The starting design was a 116-residue nanobody that sat across a helical face of its target, a SiaC family regulatory phosphoprotein domain-containing protein from Bacteroidota.

Target sequence: MSIEQTDTIDIITISPEGELVLTISDHLSWEEDEHLSLLEDKINTYLEFLEGEQLLEEYPAAKEHPLVINVALQFEPPEQAIHFLTQAMKVITDAGIGFHWRVVSDQ

Starting nanobody: QVQLVESGGGLVQPRGSLRLSCAASGFTSRPLLMSWYRQAPGKEREMVSTIRVRSGSTNYSDSVKGRFTISRDNAKNTVYLHMNSLKPEDTAVYYCNAQDLRQDPWGQGTQVTVSS

Predicted starting complex, target first:
Amino acid sequence: MSIEQTDTIDIITISPEGELVLTISDHLSWEEDEHLSLLEDKINTYLEFLEGEQLLEEYPAAKEHPLVINVALQFEPPEQAIHFLTQAMKVITDAGIGFHWRVVSDQ
Amino acid sequence: QVQLVESGGGLVQPRGSLRLSCAASGFTSRPLLMSWYRQAPGKEREMVSTIRVRSGSTNYSDSVKGRFTISRDNAKNTVYLHMNSLKPEDTAVYYCNAQDLRQDPWGQGTQVTVSS
């Protein structure tokens, strides 16, 4: 499961701090012109999931937990992608949802 | 592309009421935040009210708390500003703003004038 399946939630976990963390697994190379468009679609799917009734049906405790979207990138983002991620973080956190991204090693 | 169209402005007497509407179109997904700002002549544009589209939670500037209410019709992608107990100092051009992951467009504004 990956960013190319823009209509799915890849990973849901509970952090040690009690947050409900929804992780996007992004394995795409940044040489792909459509990468940012796919990432945007994926993030919007996550936001719609967090808005909808499905979240509370599957995770009733979500009402009482902070919600976080995490983007796990396989490759270092270029300047344009960092700009997008920074703007997304600002808007998403202003809307009351945690958001962060990180580059993860192989394995 | 993305457009915001405000309507509902006009001339109203003090202590009167008015409802502004902002219709949003062209977004690829729903905006995350929708807001009303206003700008009186010679002043800076200032926040009036914001609604978080997903949660429905709202925020208001101190100058309008208790008098103005922001609401949203999800089915129509429209946000409203219900203005009650209007005062002459509420006279301004009112602007709608929406933010999604890439853009934060503004509408062209609607004039509200409060006079006796």

All structures and outcomes came from a structure prediction model and its interface score, with no experiment to confirm them. Numbering is sequential along each chain and follows no antibody scheme.

Two binder leucines occupied a hydrophobic patch: L32 in CDR1 lay against target L47, V91, I92 and A95, and L101 in CDR3 against target I43, A88 and I92. Elsewhere in CDR1, S29 hydrogen-bonded to target N44, R30 formed a salt bridge with target E51, and L33 rested on target D94 and A95. In CDR2, R52 touched target A95 and bonded to the D94 backbone, while R54 leaned on target L50 and E51. R102 in CDR3 paired with target E40 and packed beside F84. Each step changed the best design so far, called the parent.

Step 1, D100E in CDR3, left predicted binding about the same. The aspartate had only grazed target V91, and the longer glutamate merely brushed Q87 as well. The binder's R30 salt bridge and R52 hydrogen bond disappeared, suggesting that neither was essential. The change was not kept.

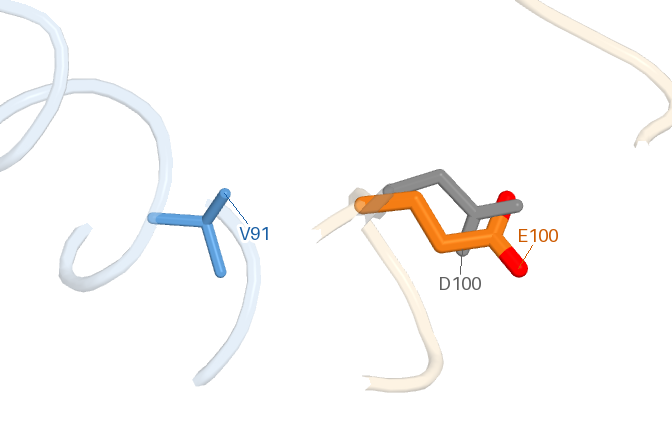
D100E beside target V91, with the old side chain gray, the new one orange and target residues blue. The close-ups each come from a single predicted structure, whose polar contacts are dashed; the text follows the consensus of the predictions, so the two can differ.

Step 2 combined T28N+R54F+D100Y and was inferior by the score. Binder T28 had made no lasting contact and D100 very little, whereas R54 had lain against target L50 and E51. The variant could not be placed reliably, so it remained unclear whether either new aromatic ring was responsible.

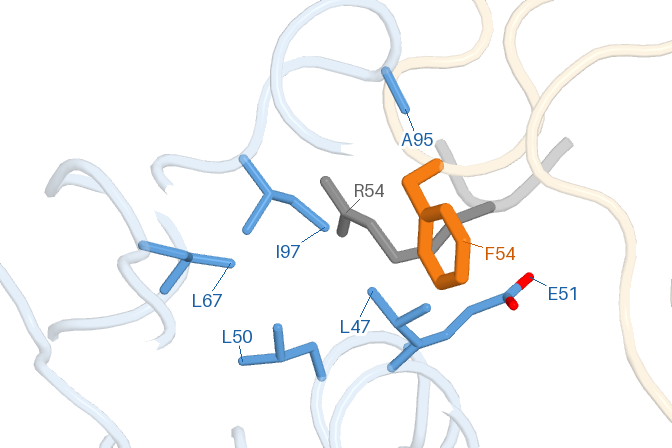
R54F among target L47, L50, E51, L67, A95 and I97.

In step 3, R30G+R52S+R102F weakened predicted binding. Each loop lost an arginine, removing the partners of target E51, the D94 backbone and E40, and no dependable pose emerged. Losing so much positive charge opposite an acidic surface was a plausible cause, though the three effects could not be separated.

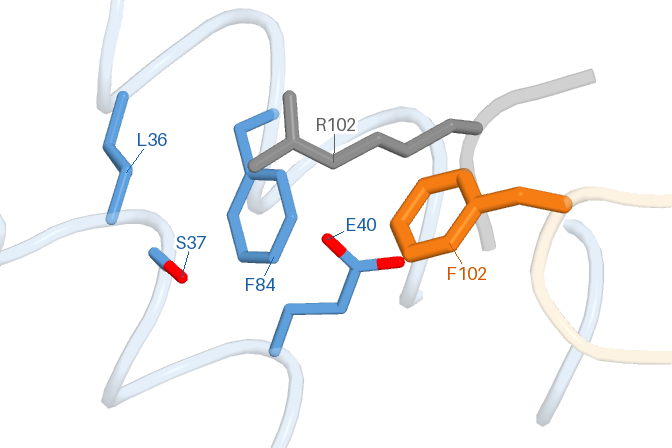
R102F near target L36, S37, E40 and F84.

Step 4, Q99R, made predicted binding much stronger. The CDR3 glutamine had scarcely reached target V91. Arginine lay against that valine and formed a salt bridge with target D94, apparently using both its aliphatic stem and its charged tip. That seemed to outweigh the like charge of target K90 nearby, and the variant became the parent.

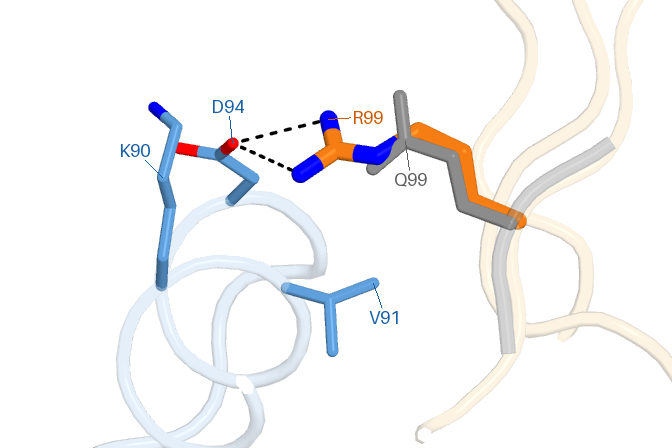
Q99R with target K90, V91 and D94.

With L32G+L33G in step 5, predicted binding became much weaker. These CDR1 leucines had together covered target L47, V91, I92, D94 and A95, and without them the binder found no convincing position. Glycine offers no side chain to bury and loosens the backbone, either of which could have mattered.

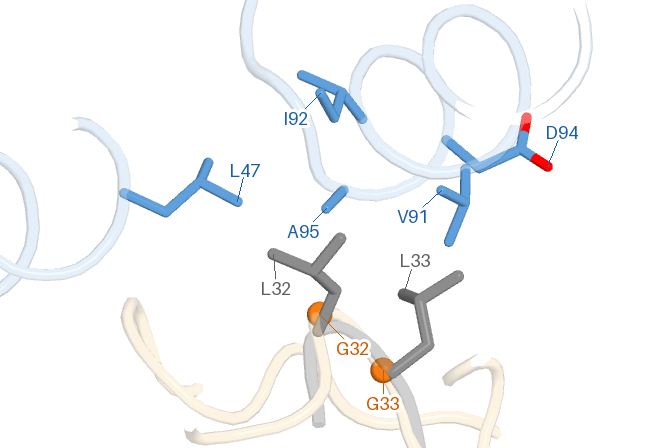
L32G+L33G laid onto the earlier design's pose, with target L47, V91, I92, D94 and A95.

Step 6, L33A+R52K, was far inferior by the score. Both binder residues had met the target at D94 and A95. Alanine covers less surface than leucine, and lysine has fewer hydrogen-bonding options than arginine, but the pose was too uncertain to show which loss counted.

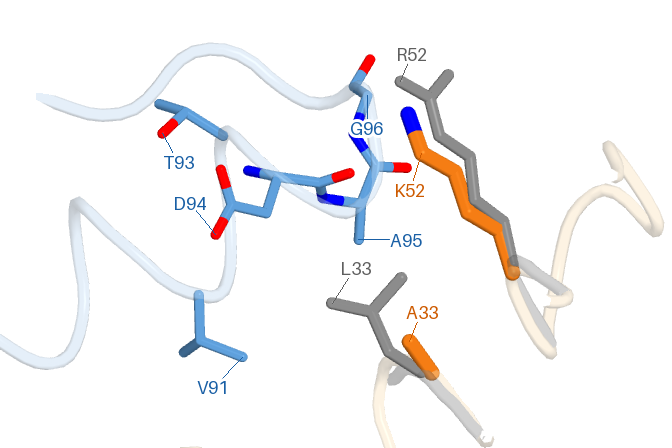
L33A+R52K laid onto the earlier design's pose, near target V91, T93, D94, A95 and G96.

Step 7 introduced L32M+R52K+R54Y, and predicted binding was much weaker. It disturbed the CDR1 leucine on the hydrophobic patch together with the CDR2 contacts to target L50, E51, D94 and A95. No trustworthy pose resulted. R52K had also featured in step 6, but neither step tested it alone.

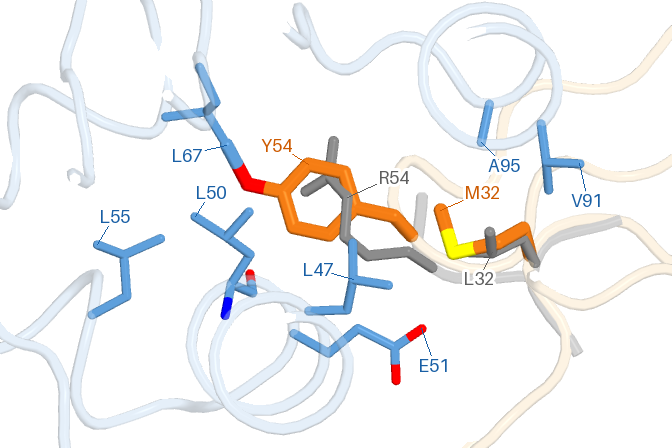
L32M and R54Y among target L47, L50, E51, L55, L67, V91 and A95.

S29G+R30D+V53A, in step 8, proved far inferior by the score. Binder S29 had lightly touched target N44 and E48, R30 had paired with target E51, and V53 had no regular partner. None of the replacements held a contact. Binder R52 left the D94 backbone to pair with target E51, and binder R54 gained target E48. An aspartate near those glutamates may have been repelled, although it was not isolated.

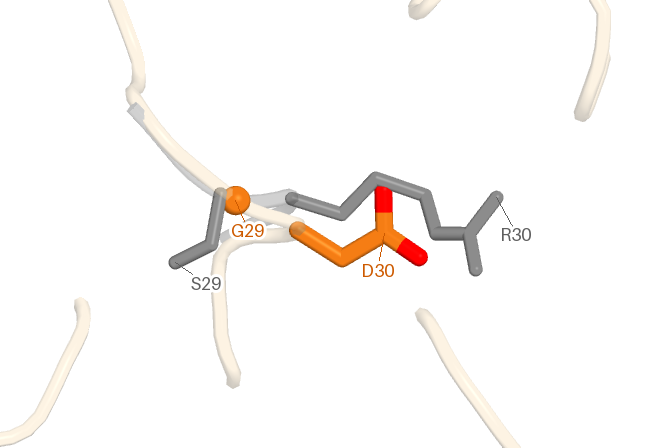
S29G and R30D, with the old binder laid onto the new pose and no target residue close enough to draw.

Step 9 tried R52T alone, with essentially no effect on predicted binding, and the parent stayed. Threonine still touched target A95 but gave up the hydrogen bond to the D94 backbone. That bond therefore looked dispensable, which cast more suspicion on L33A in step 6 without clearing lysine at 52.

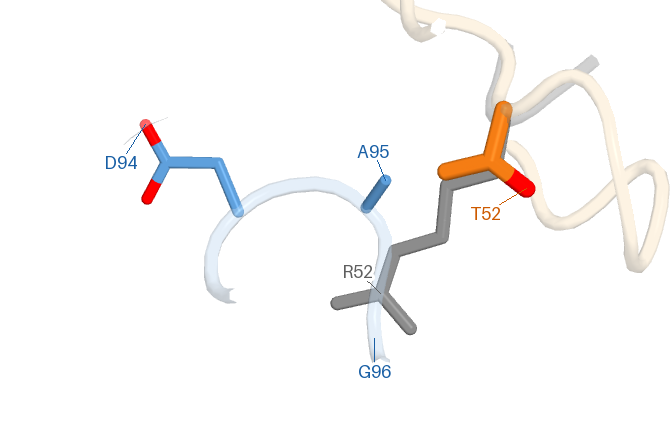
R52T beside target D94, A95 and G96.

In step 10, R54K+R102P gave much weaker predicted binding. Lysine preserved the charge near target E51, whereas proline removed the side chain that had paired with target E40 and lain on F84. Proline also constrains a loop, making it the likelier cause, but there was no reliable pose to check.

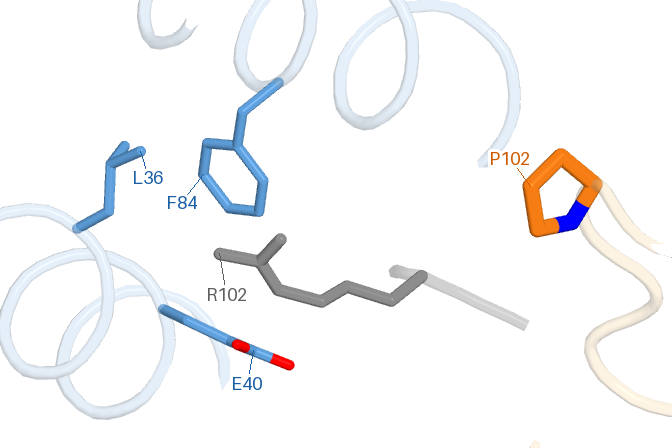
R102P laid onto the earlier design's pose, with target L36, E40 and F84.

Step 11, L32I+S55R, was superior by the score and became the parent. Binder I32 kept target L47 and V91 but lost I92 and A95. In CDR2, where serine had been idle, R55 bonded to the backbone of target L50 and lay against E51. Binder R52 moved its hydrogen bond to the A95 backbone, L101 gained target E40, and R30 lost its salt bridge. The added reach at 55 may have supplied the benefit, though neither change was tested separately.

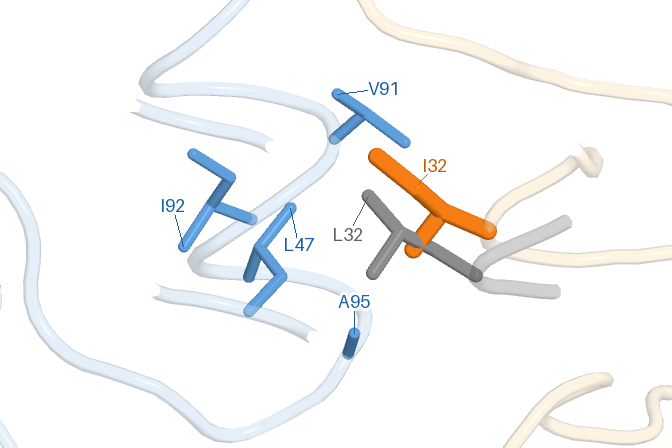
L32I against target L47, V91, I92 and A95.

Step 12 made the single change D100R, which greatly weakened predicted binding. Both side chains only skimmed target V91. Binder R30 regained target E51 while R55 slipped off it, shifts that hardly explained so large a drop. Another positive charge between binder R99 and R102 may have unsettled CDR3.

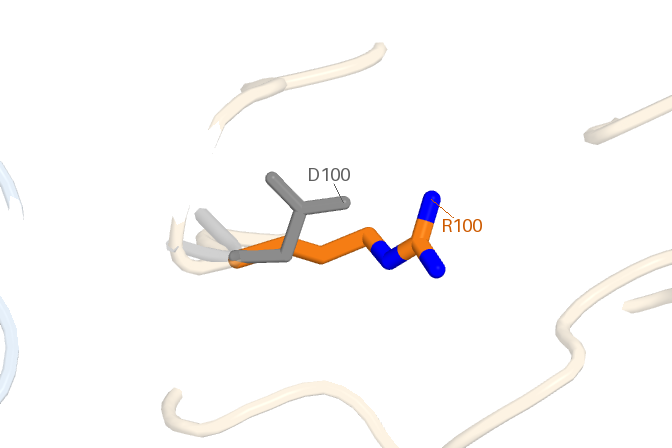
D100R, with no target residue near enough to be drawn.

For R54K+R55K+R102Y in step 13, predicted binding was far weaker. Binder R54 had spanned target L47, E48 and E51, R55 had held the L50 backbone, and R102 had paired with target E40. The variant's placement was uncertain. Tyrosine might suit target F84 but cannot replace a salt bridge, while the lysines kept charge without arginine's flat, hydrogen-bonding end.

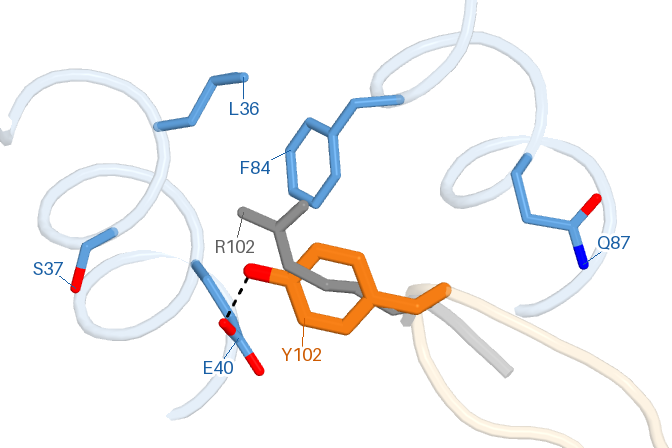
R102Y near target L36, S37, E40, F84 and Q87.

Step 14, L101I, was far inferior by the score. The CDR3 leucine had nestled among target E40, I43, F84, A88 and I92, and its isomer yielded no credible pose. Isoleucine is similarly hydrophobic but branches closer to the backbone, so this site appeared to select for shape.

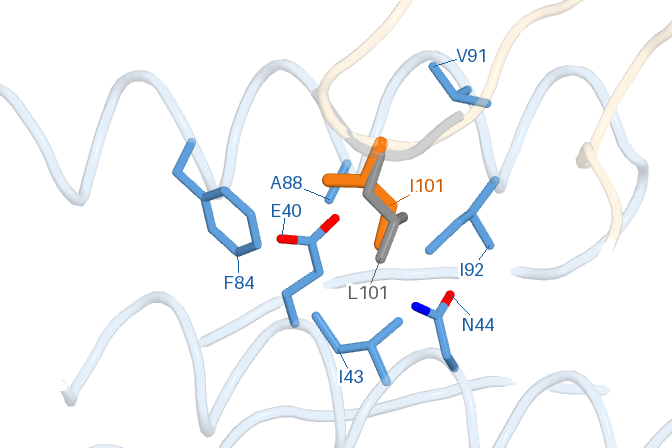
L101I among target E40, I43, N44, F84, A88, V91 and I92.

Step 15 repeated R52T on the newer parent, and predicted binding was again about level. Binder R52 had by now paired with target E51 and bonded to the A95 backbone. Threonine retained only the packing on A95, and binder R55 lost its bond to target L50. These polar links seemed to add little overall. The parent was retained.

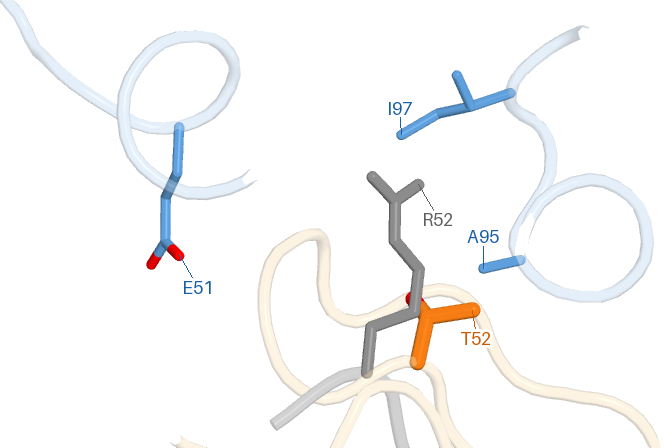
R52T with target E51, A95 and I97.

In step 16, M34A+R52A+D100T strengthened predicted binding, and all three were carried forward. Binder position 34 stayed off the target, A52 kept target A95 without arginine's polar links, and T100 brushed target V91 as aspartate had. Binder R30 recovered target E51, R55 shifted from E51 to target I97, and R99 was no longer close to target K90. The gain may have come through these neighbours, but no single change could be credited.

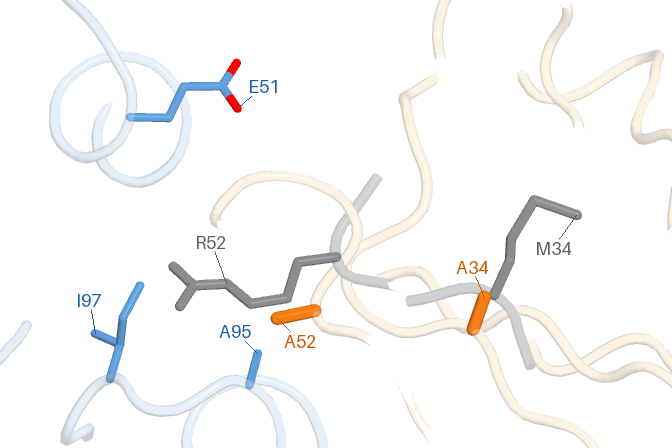
R52A and M34A, with target E51, A95 and I97.

Step 17, R99H+T100I, left predicted binding much weaker. Histidine still touched target V91 but lost the salt bridge to D94, and I100 had no stable contact. New contacts from binder R102 to target L36 did not compensate. Read with step 4, this pointed to the value of a long cation at 99, although T100I may have contributed.

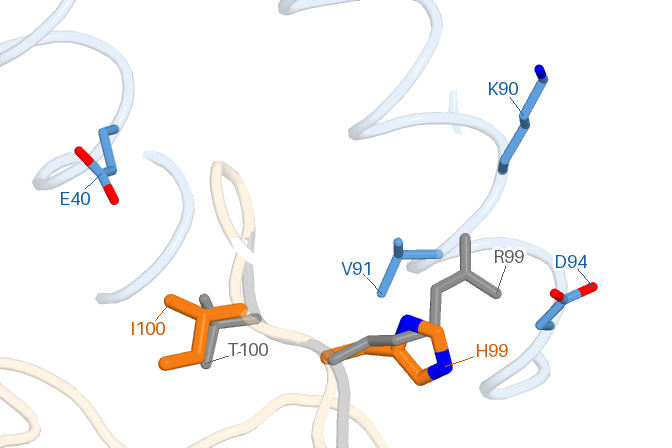
R99H+T100I near target E40, K90, V91 and D94.

R30H+R55V+R99L, in step 18, was far inferior by the score. It removed the arginines paired with target E51 and D94 and the one resting on I97, and the binder could not be positioned with confidence. Earlier steps made the loss of R99 the leading suspect, since leucine cannot pair with an acid.

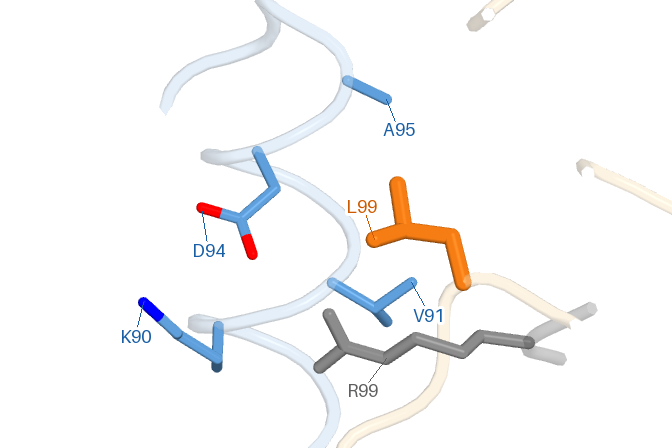
R99L laid onto the earlier design's pose, with target K90, V91, D94 and A95.

Step 19, R30F+R54I+S57L, gave stronger predicted binding and was kept. Binder F30 traded a salt bridge for packing on target L47, E48 and E51, and its backbone bonded to N44. Binder I54 held target L47 and E51 and added L50 and I97, while L57 only grazed target A95 and G96. Elsewhere, binder S29 bonded to target N44, I32 reached target I92, and R55 left I97 for the backbone of target A62. Wider hydrophobic coverage was a plausible explanation for the combined gain.

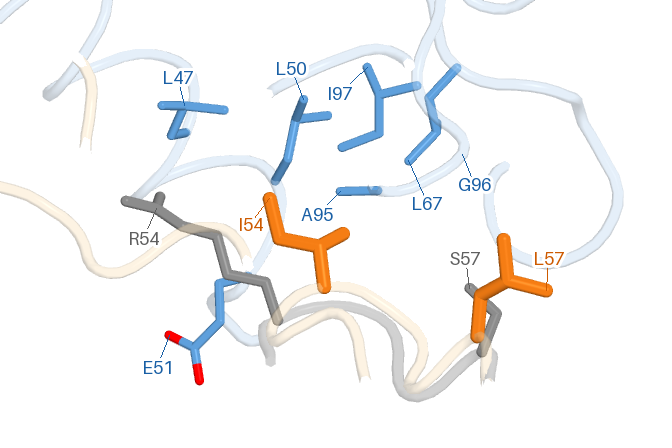
R54I and S57L, with the old binder laid onto the new pose, near target L47, L50, E51, L67, A95, G96 and I97.

This variant was the best overall, with a confidently modelled interface and much stronger predicted binding than the start. It carried R30F+L32I+M34A+R52A+R54I+S55R+S57L+Q99R+D100T.

Final nanobody: QVQLVESGGGLVQPRGSLRLSCAASGFTSFPILASWYRQAPGKEREMVSTIAVIRGLTNYSDSVKGRFTISRDNAKNTVYLHMNSLKPEDTAVYYCNARTLRQDPWGQGTQVTVSS

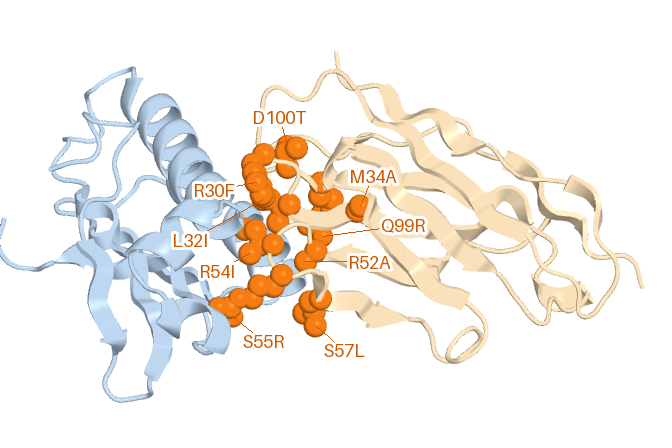
The whole final complex, with the target pale blue, the binder pale orange and side chains that differ from the start as orange spheres.

The predictions favored a hydrophobic centre with arginines at particular points on its rim. The clearest evidence supported leucine at binder 101, among target I43, F84, A88 and I92, and arginine at binder 99, across target V91 to D94. Combined changes supported leucine or isoleucine at 32, leucine at 33, and arginine at 102 opposite target E40. They also favored hydrophobic side chains at 30 and 54 around target L47, and arginine at 55, which ended up bonded to the backbones of target A62 and H65 and lying against K63 and L67. A small residue sufficed at 52, and salt bridges to target E51 appeared optional.

The predictions disfavored isoleucine at 101 and arginine at 100, where aspartate, glutamate and threonine were acceptable. They also went against glycines at both 32 and 33, and against every combination that removed R99 or R102.